# A nanobody interface on enoyl-CoA hydratase EchA19

The target is the enoyl-CoA hydratase EchA19. Its site centres on a helix bearing charged and hydrophobic side chains, bordered by short strands and a turn near the N-terminus.

Target sequence: MNDTLPGRISRERRGHLLLLGLDRVAKRNAFDLPMLDDLVAALGEYEADDQLRCALLFAHGEHFTAGLDLANVGETFRQGWKLPEGAVDPWGTFGGRRPSKPLVVAVQGYCYTIGIELMLAADINLCASNARFAQLEVQRGILPFGGATLRMHQVAGWGNAMRWLLTGDEFDAHEAYRLGLVQEVTAPEDLLDHAIALAERVAAQAPLGVRATLGSARQALLEGEAVAAAALPEAARRLLDSEDAKEGLRALQERRPGRFEGR

Starting nanobody (VHH) sequence: EVQLVESGGGLVQAGGSLRLSCAASGSGASLQLSRWYRQAPGKQRELVASITVSGWIEYVDSVKGRFTISRDNAENTLYLQMNSLKPEDTAVYYCWDIKLGYMGKRYWGQGTQVTVSS

All structures and shifts in binding are computed predictions, with no measurement to confirm them. Numbering runs sequentially along each chain and follows no antibody scheme. Each mutant is made from, and compared with, the baseline, meaning the best design so far.

## Asparagine in place of Ile98

The binder's Ile98, in CDR3, rests against His194 and Ala197 of the target helix. Asparagine here is predicted to be severely damaging. The mutant cannot be placed reliably on the target, possibly because a polar amide sheds water in this spot without finding hydrogen-bond partners.

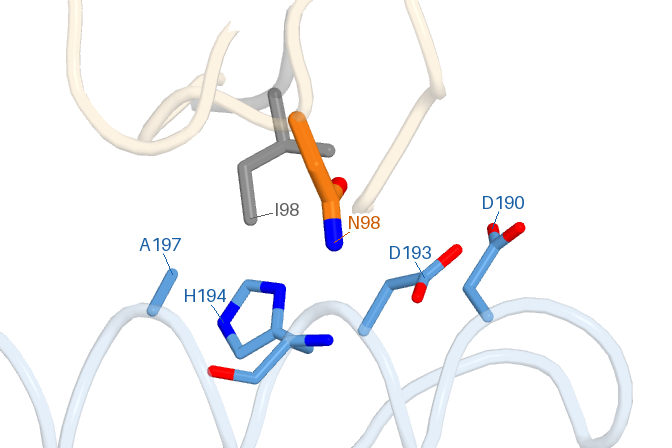
Asparagine (orange) in place of Ile98 (gray), overlaid on the baseline pose, with target Asp190, Asp193, His194 and Ala197 in blue. The close-ups each come from a single predicted structure, whose polar contacts are dashed; only those that persist from model to model count as bonds in the text.

## Alanine in place of Val53, phenylalanine in place of Ile98

Val53 in CDR2 touches target Glu200 and Arg201, while Ile98 meets His194 and Ala197. The pair is predicted to be tolerated, ranking about level, and is not carried forward. Ala53 keeps both neighbours, and Phe98 lies against target Asp190 and His194. Elsewhere, binder Leu33 reaches Ala197, Ser54 reaches Ala203, and the Gly104 backbone hydrogen-bonds to Thr186. Position 98 may care more about hydrophobicity than exact shape.

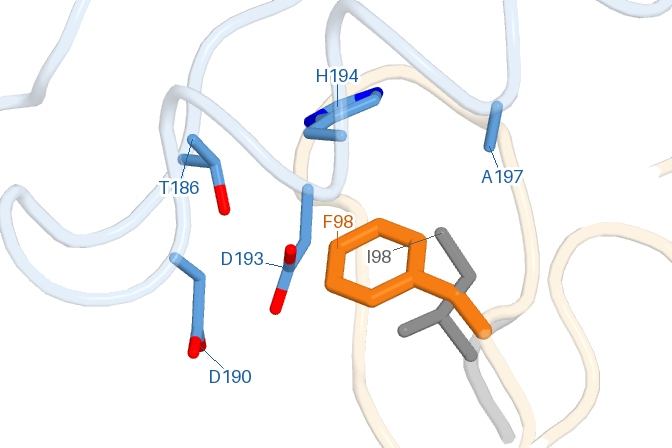
Phenylalanine in place of Ile98, with target Thr186, Asp190, Asp193, His194 and Ala197.

## Aspartate in place of Trp56

Trp56 in CDR2 covers Arg14 and Gly15 at the target's N-terminal turn. With aspartate, the mutant ranks far lower. No dependable binding mode emerges, which suggests that a negative charge near Arg14 cannot replace the broad face of the indole ring.

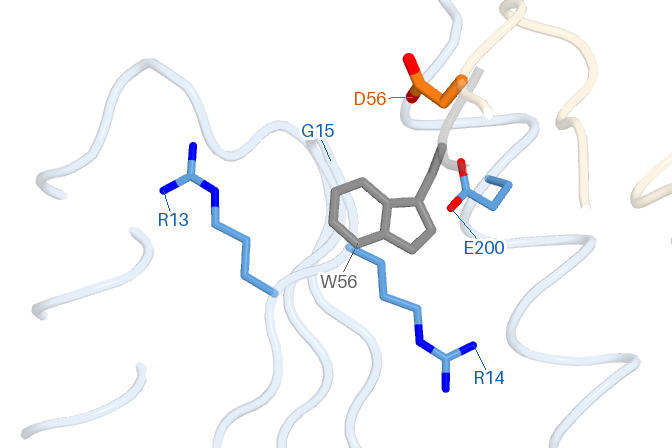
Aspartate in place of Trp56, with target Arg13, Arg14, Gly15 and Glu200.

## Proline in place of Trp56

Proline replaces the same tryptophan over target Arg14 and Gly15. The change is predicted to diminish binding sharply, and the binder's position becomes uncertain. Proline offers much less surface and may also distort the CDR2 backbone.

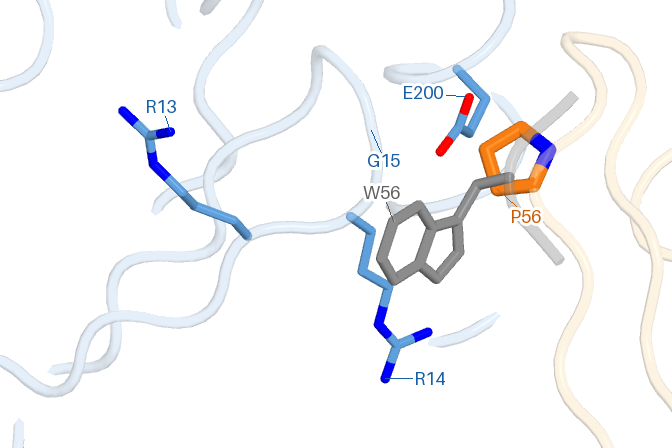
Proline in place of Trp56, with target Arg13, Arg14, Gly15 and Glu200.

## Lysine in place of Gly101, alanine in place of Gly104

In CDR3, the Gly101 backbone hydrogen-bonds to target Glu184, and Gly104 only grazes Val185, Asp190 and His194. This mutant ranks much lower and has no trustworthy pose. The loop may need glycine's small size or unusual backbone angles, though the two changes cannot be judged separately.

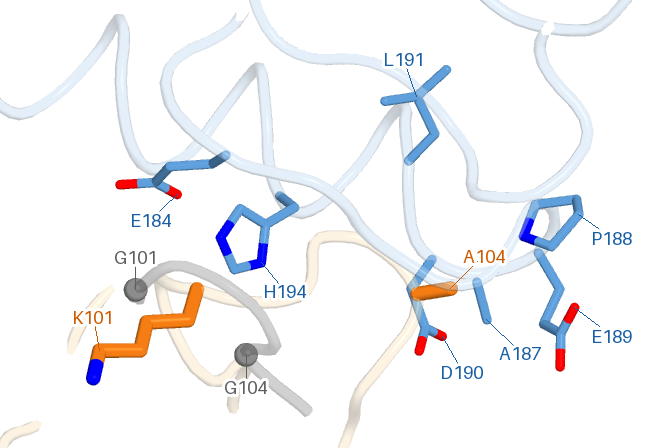
Lysine in place of Gly101 and alanine in place of Gly104, overlaid on the baseline pose near target Glu184, Asp190 and His194.

## Glycine in place of Trp56, asparagine in place of Tyr102

Two binder aromatics change: Trp56, on target Arg14 and Gly15, and Tyr102, on target Tyr177 and Val185. The combination is predicted to be highly damaging. Gly56 makes no lasting contact, and binder Ser54 loses its backbone hydrogen bond to Glu200. Asn102 touches Tyr177 and Glu184 and hydrogen-bonds to the Val185 backbone. The other Trp56 mutants suggest that losing the indole could suffice, leaving the effect of Asn102 unknown.

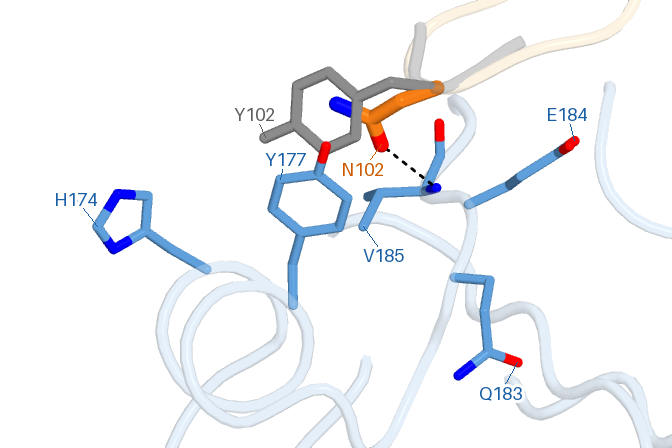
Asparagine in place of Tyr102, with target Tyr177, Glu184 and Val185.

## Tyrosine in place of Ser54

The binder's Ser54 hydrogen-bonds to target Glu200 through both backbone and hydroxyl, and sits against Ala204. Tyrosine is predicted to diminish binding greatly. No convincing complex results, probably because the ring is too large for this close approach and cannot put its hydroxyl where serine does.

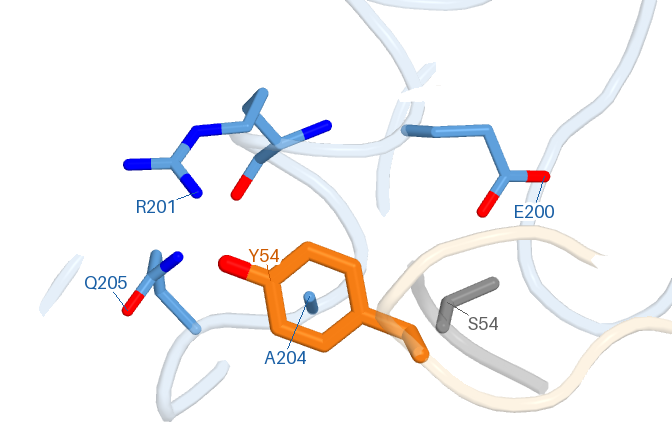
Tyrosine in place of Ser54, overlaid on the baseline pose with target Glu200, Arg201, Ala204 and Gln205.

## Glycine in place of Ser54, methionine in place of Lys99

Ser54 holds target Glu200, whereas Lys99 in CDR3 only brushes target His194. Together the changes rank far lower, with no reliable placement. Losing the serine hydroxyl is a plausible cause, but the methionine may contribute.

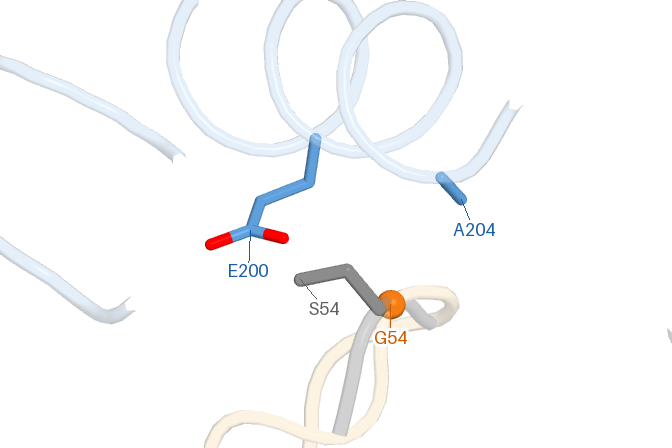
Glycine in place of Ser54, with target Glu200 and Ala204.

## Arginine in place of Gly104

The binder's Gly104 has only glancing contact with target Val185, Asp190 and His194. Arginine is predicted to be very damaging. It scarcely reaches His194, and binder Leu33 loses contact with target Ile196. These small differences do not fully explain the drop, though a bulky side chain may shift how the loop sits.

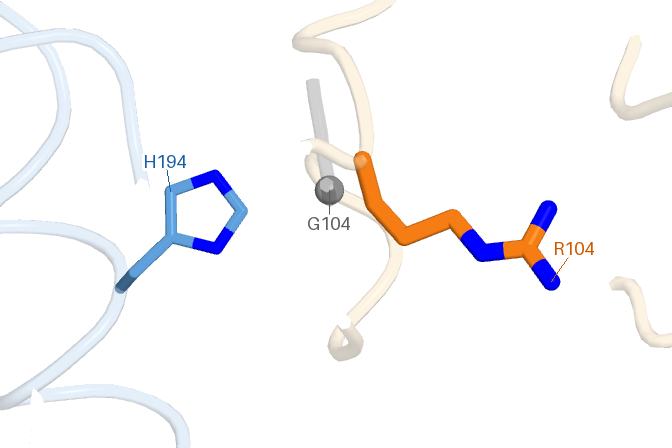
Arginine in place of Gly104, with target His194.

## Isoleucine in place of Leu100, glycine in place of Met103

Leu100 in CDR3 nestles among target His194, Ala197, Leu198 and Arg201, and Met103 leans on target Val185. The pair is predicted to be advantageous, and both changes enter the baseline. Ile100 keeps leucine's partners, while Gly103 hardly meets Val185. The contacts offer no clear reason for the gain. A better fit of the branched side chain or a more relaxed loop is possible, but neither change is tested alone.

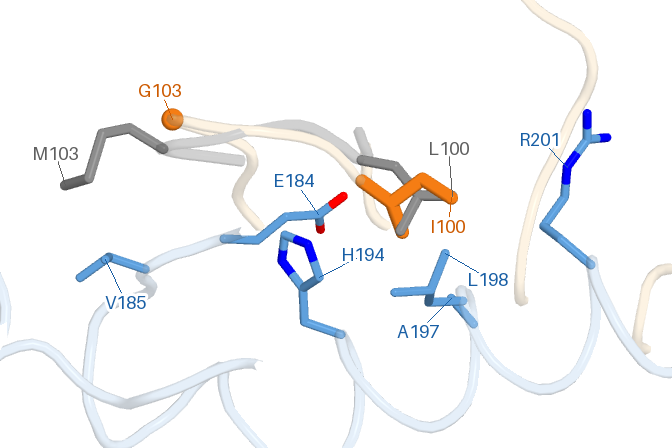
Isoleucine in place of Leu100 and glycine in place of Met103, with target Val185, His194, Ala197, Leu198 and Arg201.

## Isoleucine in place of Ser54, lysine in place of Gly101

In the new baseline, Ser54 still hydrogen-bonds to target Glu200, and the Gly101 backbone bonds to target Glu184 and His194. The mutant ranks far lower, and its pose is unresolved. Either larger side chain could crowd a spot where the binder's backbone comes close to the target.

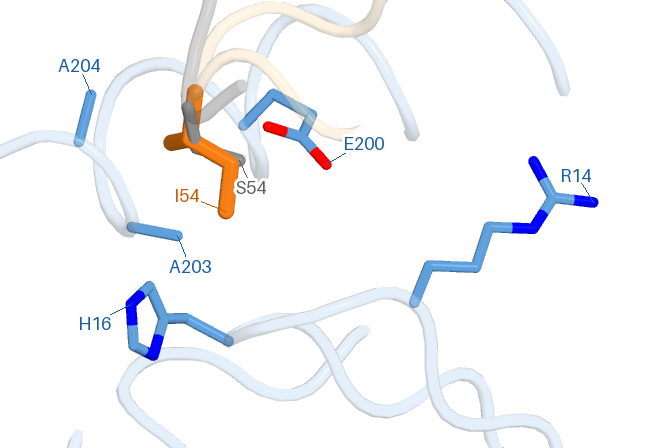
Isoleucine in place of Ser54, overlaid on the baseline pose near target Glu200, Ala203 and Ala204.

## Serine in place of Gly104, proline in place of Arg106

Gly104 skims target His194. Arg106, also in CDR3, lies against target Asp190, forms a salt bridge with it and hydrogen-bonds to the Glu189 backbone. Replacing both is predicted to diminish binding steeply, and no well-defined complex remains. Proline cannot supply arginine's polar contacts, and either change might reshape the loop.

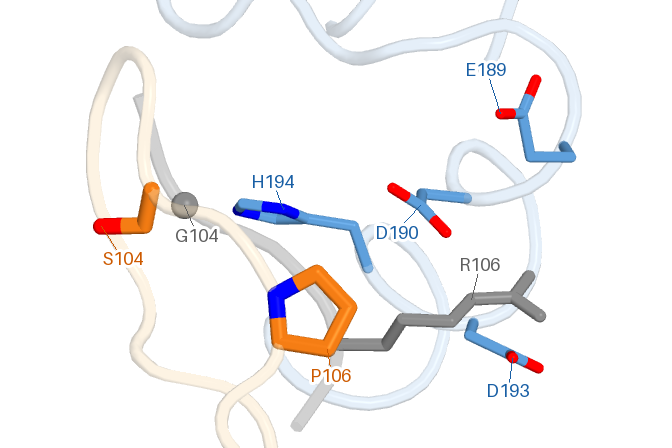
Serine in place of Gly104 and proline in place of Arg106, with target Glu189, Asp190, Asp193 and His194.

## Asparagine in place of Trp56

The binder's Trp56 still lies across target Arg14 and Gly15. With asparagine the mutant ranks lower, though the drop is milder than for the earlier Trp56 mutants against their baseline. Asn56 touches both target residues, so its flat amide may imitate part of the indole while covering too little surface to match it.

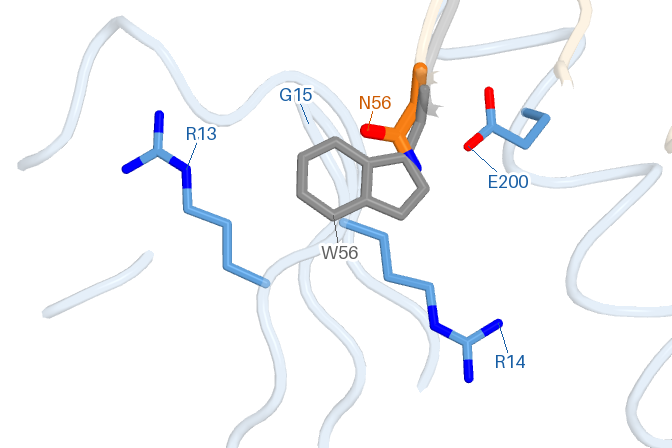
Asparagine in place of Trp56, with target Arg13, Arg14, Gly15 and Glu200.

## Glutamate in place of Arg35

Arg35 in CDR1 forms a salt bridge with target Asp193. Reversing its charge is predicted to be severely damaging. The binder finds no settled position, as might be expected when an attraction gives way to two facing carboxylates.

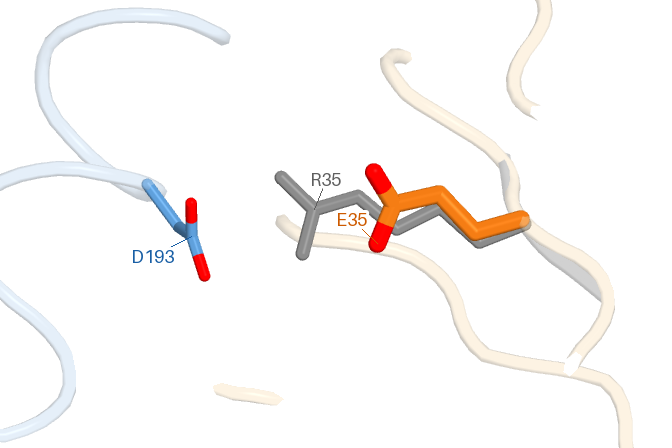
Glutamate in place of Arg35, overlaid on the baseline pose with target Asp193.

## Valine in place of Arg35, glutamine in place of Gly101

Arg35 pairs with target Asp193, and the Gly101 backbone bonds to target Glu184 and His194. This combination ranks much lower and yields no credible pose. Valine cannot make the salt bridge and glutamine may crowd the loop, so either could be responsible.

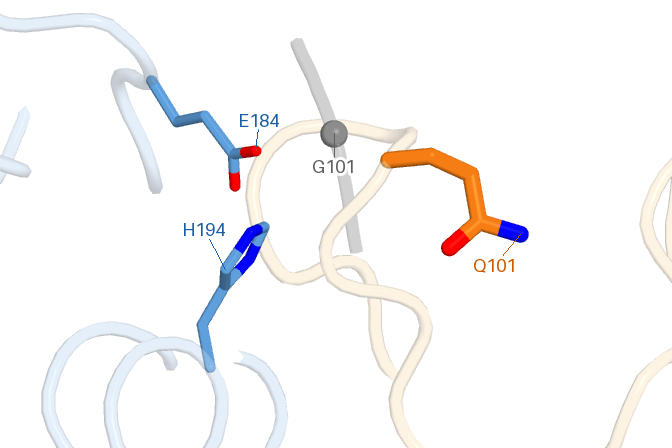
Glutamine in place of Gly101, overlaid on the baseline pose with target Glu184 and His194.

## Phenylalanine in place of Leu33, lysine in place of Arg106

Leu33 in CDR1 rests on target Asp193 and Ile196, while Arg106 engages target Glu189 and Asp190. The pair is predicted to diminish binding greatly, leaving the pose uncertain. Both changes preserve chemical class, so shape may matter: the ring could be too bulky, or lysine could miss the hydrogen bonds that arginine's guanidinium makes.

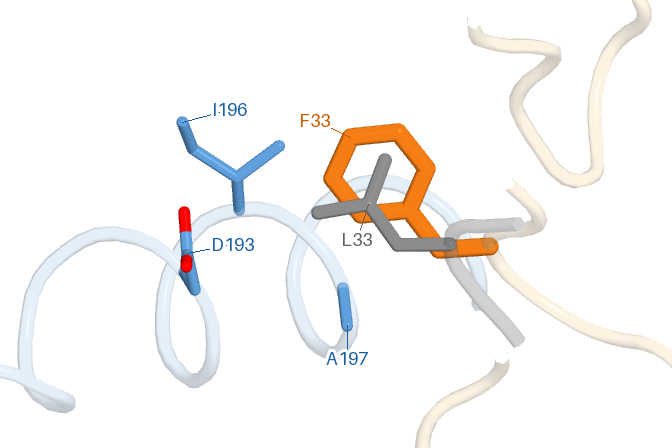
Phenylalanine in place of Leu33, with target Asp193, Ile196 and Ala197.

## Aspartate in place of Val53

The binder's Val53 sets a nonpolar side chain against target Glu200 and Arg201. Aspartate is predicted to boost binding and joins the baseline. Asp53 still touches Glu200 and forms a salt bridge with Arg201, which no longer contacts binder Ile100. The new charge pair probably outweighs both that loss and any repulsion from Glu200. The earlier tolerance of alanine, in a double mutant, also suggests that valine's bulk is dispensable.

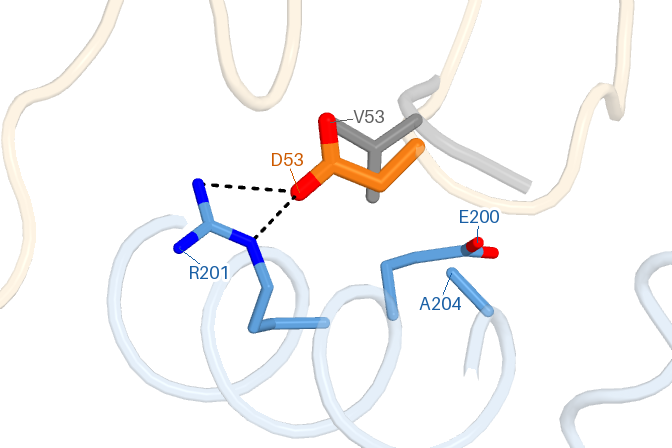
Aspartate in place of Val53, with target Glu200, Arg201 and Ala204.

## The design with Asp53, Ile100 and Gly103

The best design overall carries aspartate in place of Val53, isoleucine in place of Leu100 and glycine in place of Met103. It ranks higher than the starting nanobody, and its interface is predicted with moderate confidence.

Final sequence: EVQLVESGGGLVQAGGSLRLSCAASGSGASLQLSRWYRQAPGKQRELVASITDSGWIEYVDSVKGRFTISRDNAENTLYLQMNSLKPEDTAVYYCWDIKIGYGGKRYWGQGTQVTVSS

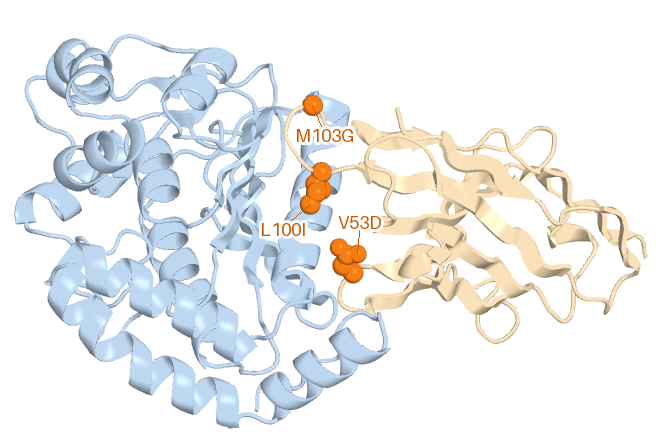
The whole final complex, with EchA19 in pale blue, the nanobody in pale orange and the changed side chains as orange spheres.

## What the predictions favor against EchA19

The predictions favor a binder that complements the charges along the target helix: arginine at 106 for Asp190, arginine at 35 for Asp193, and aspartate at 53 for Arg201. Binder Thr52 and Ser54 add small hydroxyl groups that hydrogen-bond to Glu200. Like charges remain close between binder Glu58 and target Glu12, and between binder Arg35 and target Arg14, at an unknown cost.

Hydrophobic contact comes from binder Leu33, Trp96, Ile98 and Ile100 on the helix, and from Tyr102 on target Tyr177. Position 98 appears to accept more than one nonpolar shape, whereas tryptophan at 56 outranks every replacement tried over Arg14 and Gly15. In CDR3, the favored loop has glycine at 101, 103 and 104, although only position 104 is ever changed alone.

The clearest things to avoid, by these predictions, are a smaller residue at 56, a polar amide at 98, a negative charge at 35, and bulk at 54 or 104. Paired changes also argue, less directly, against disturbing Leu33, Gly101 or Arg106.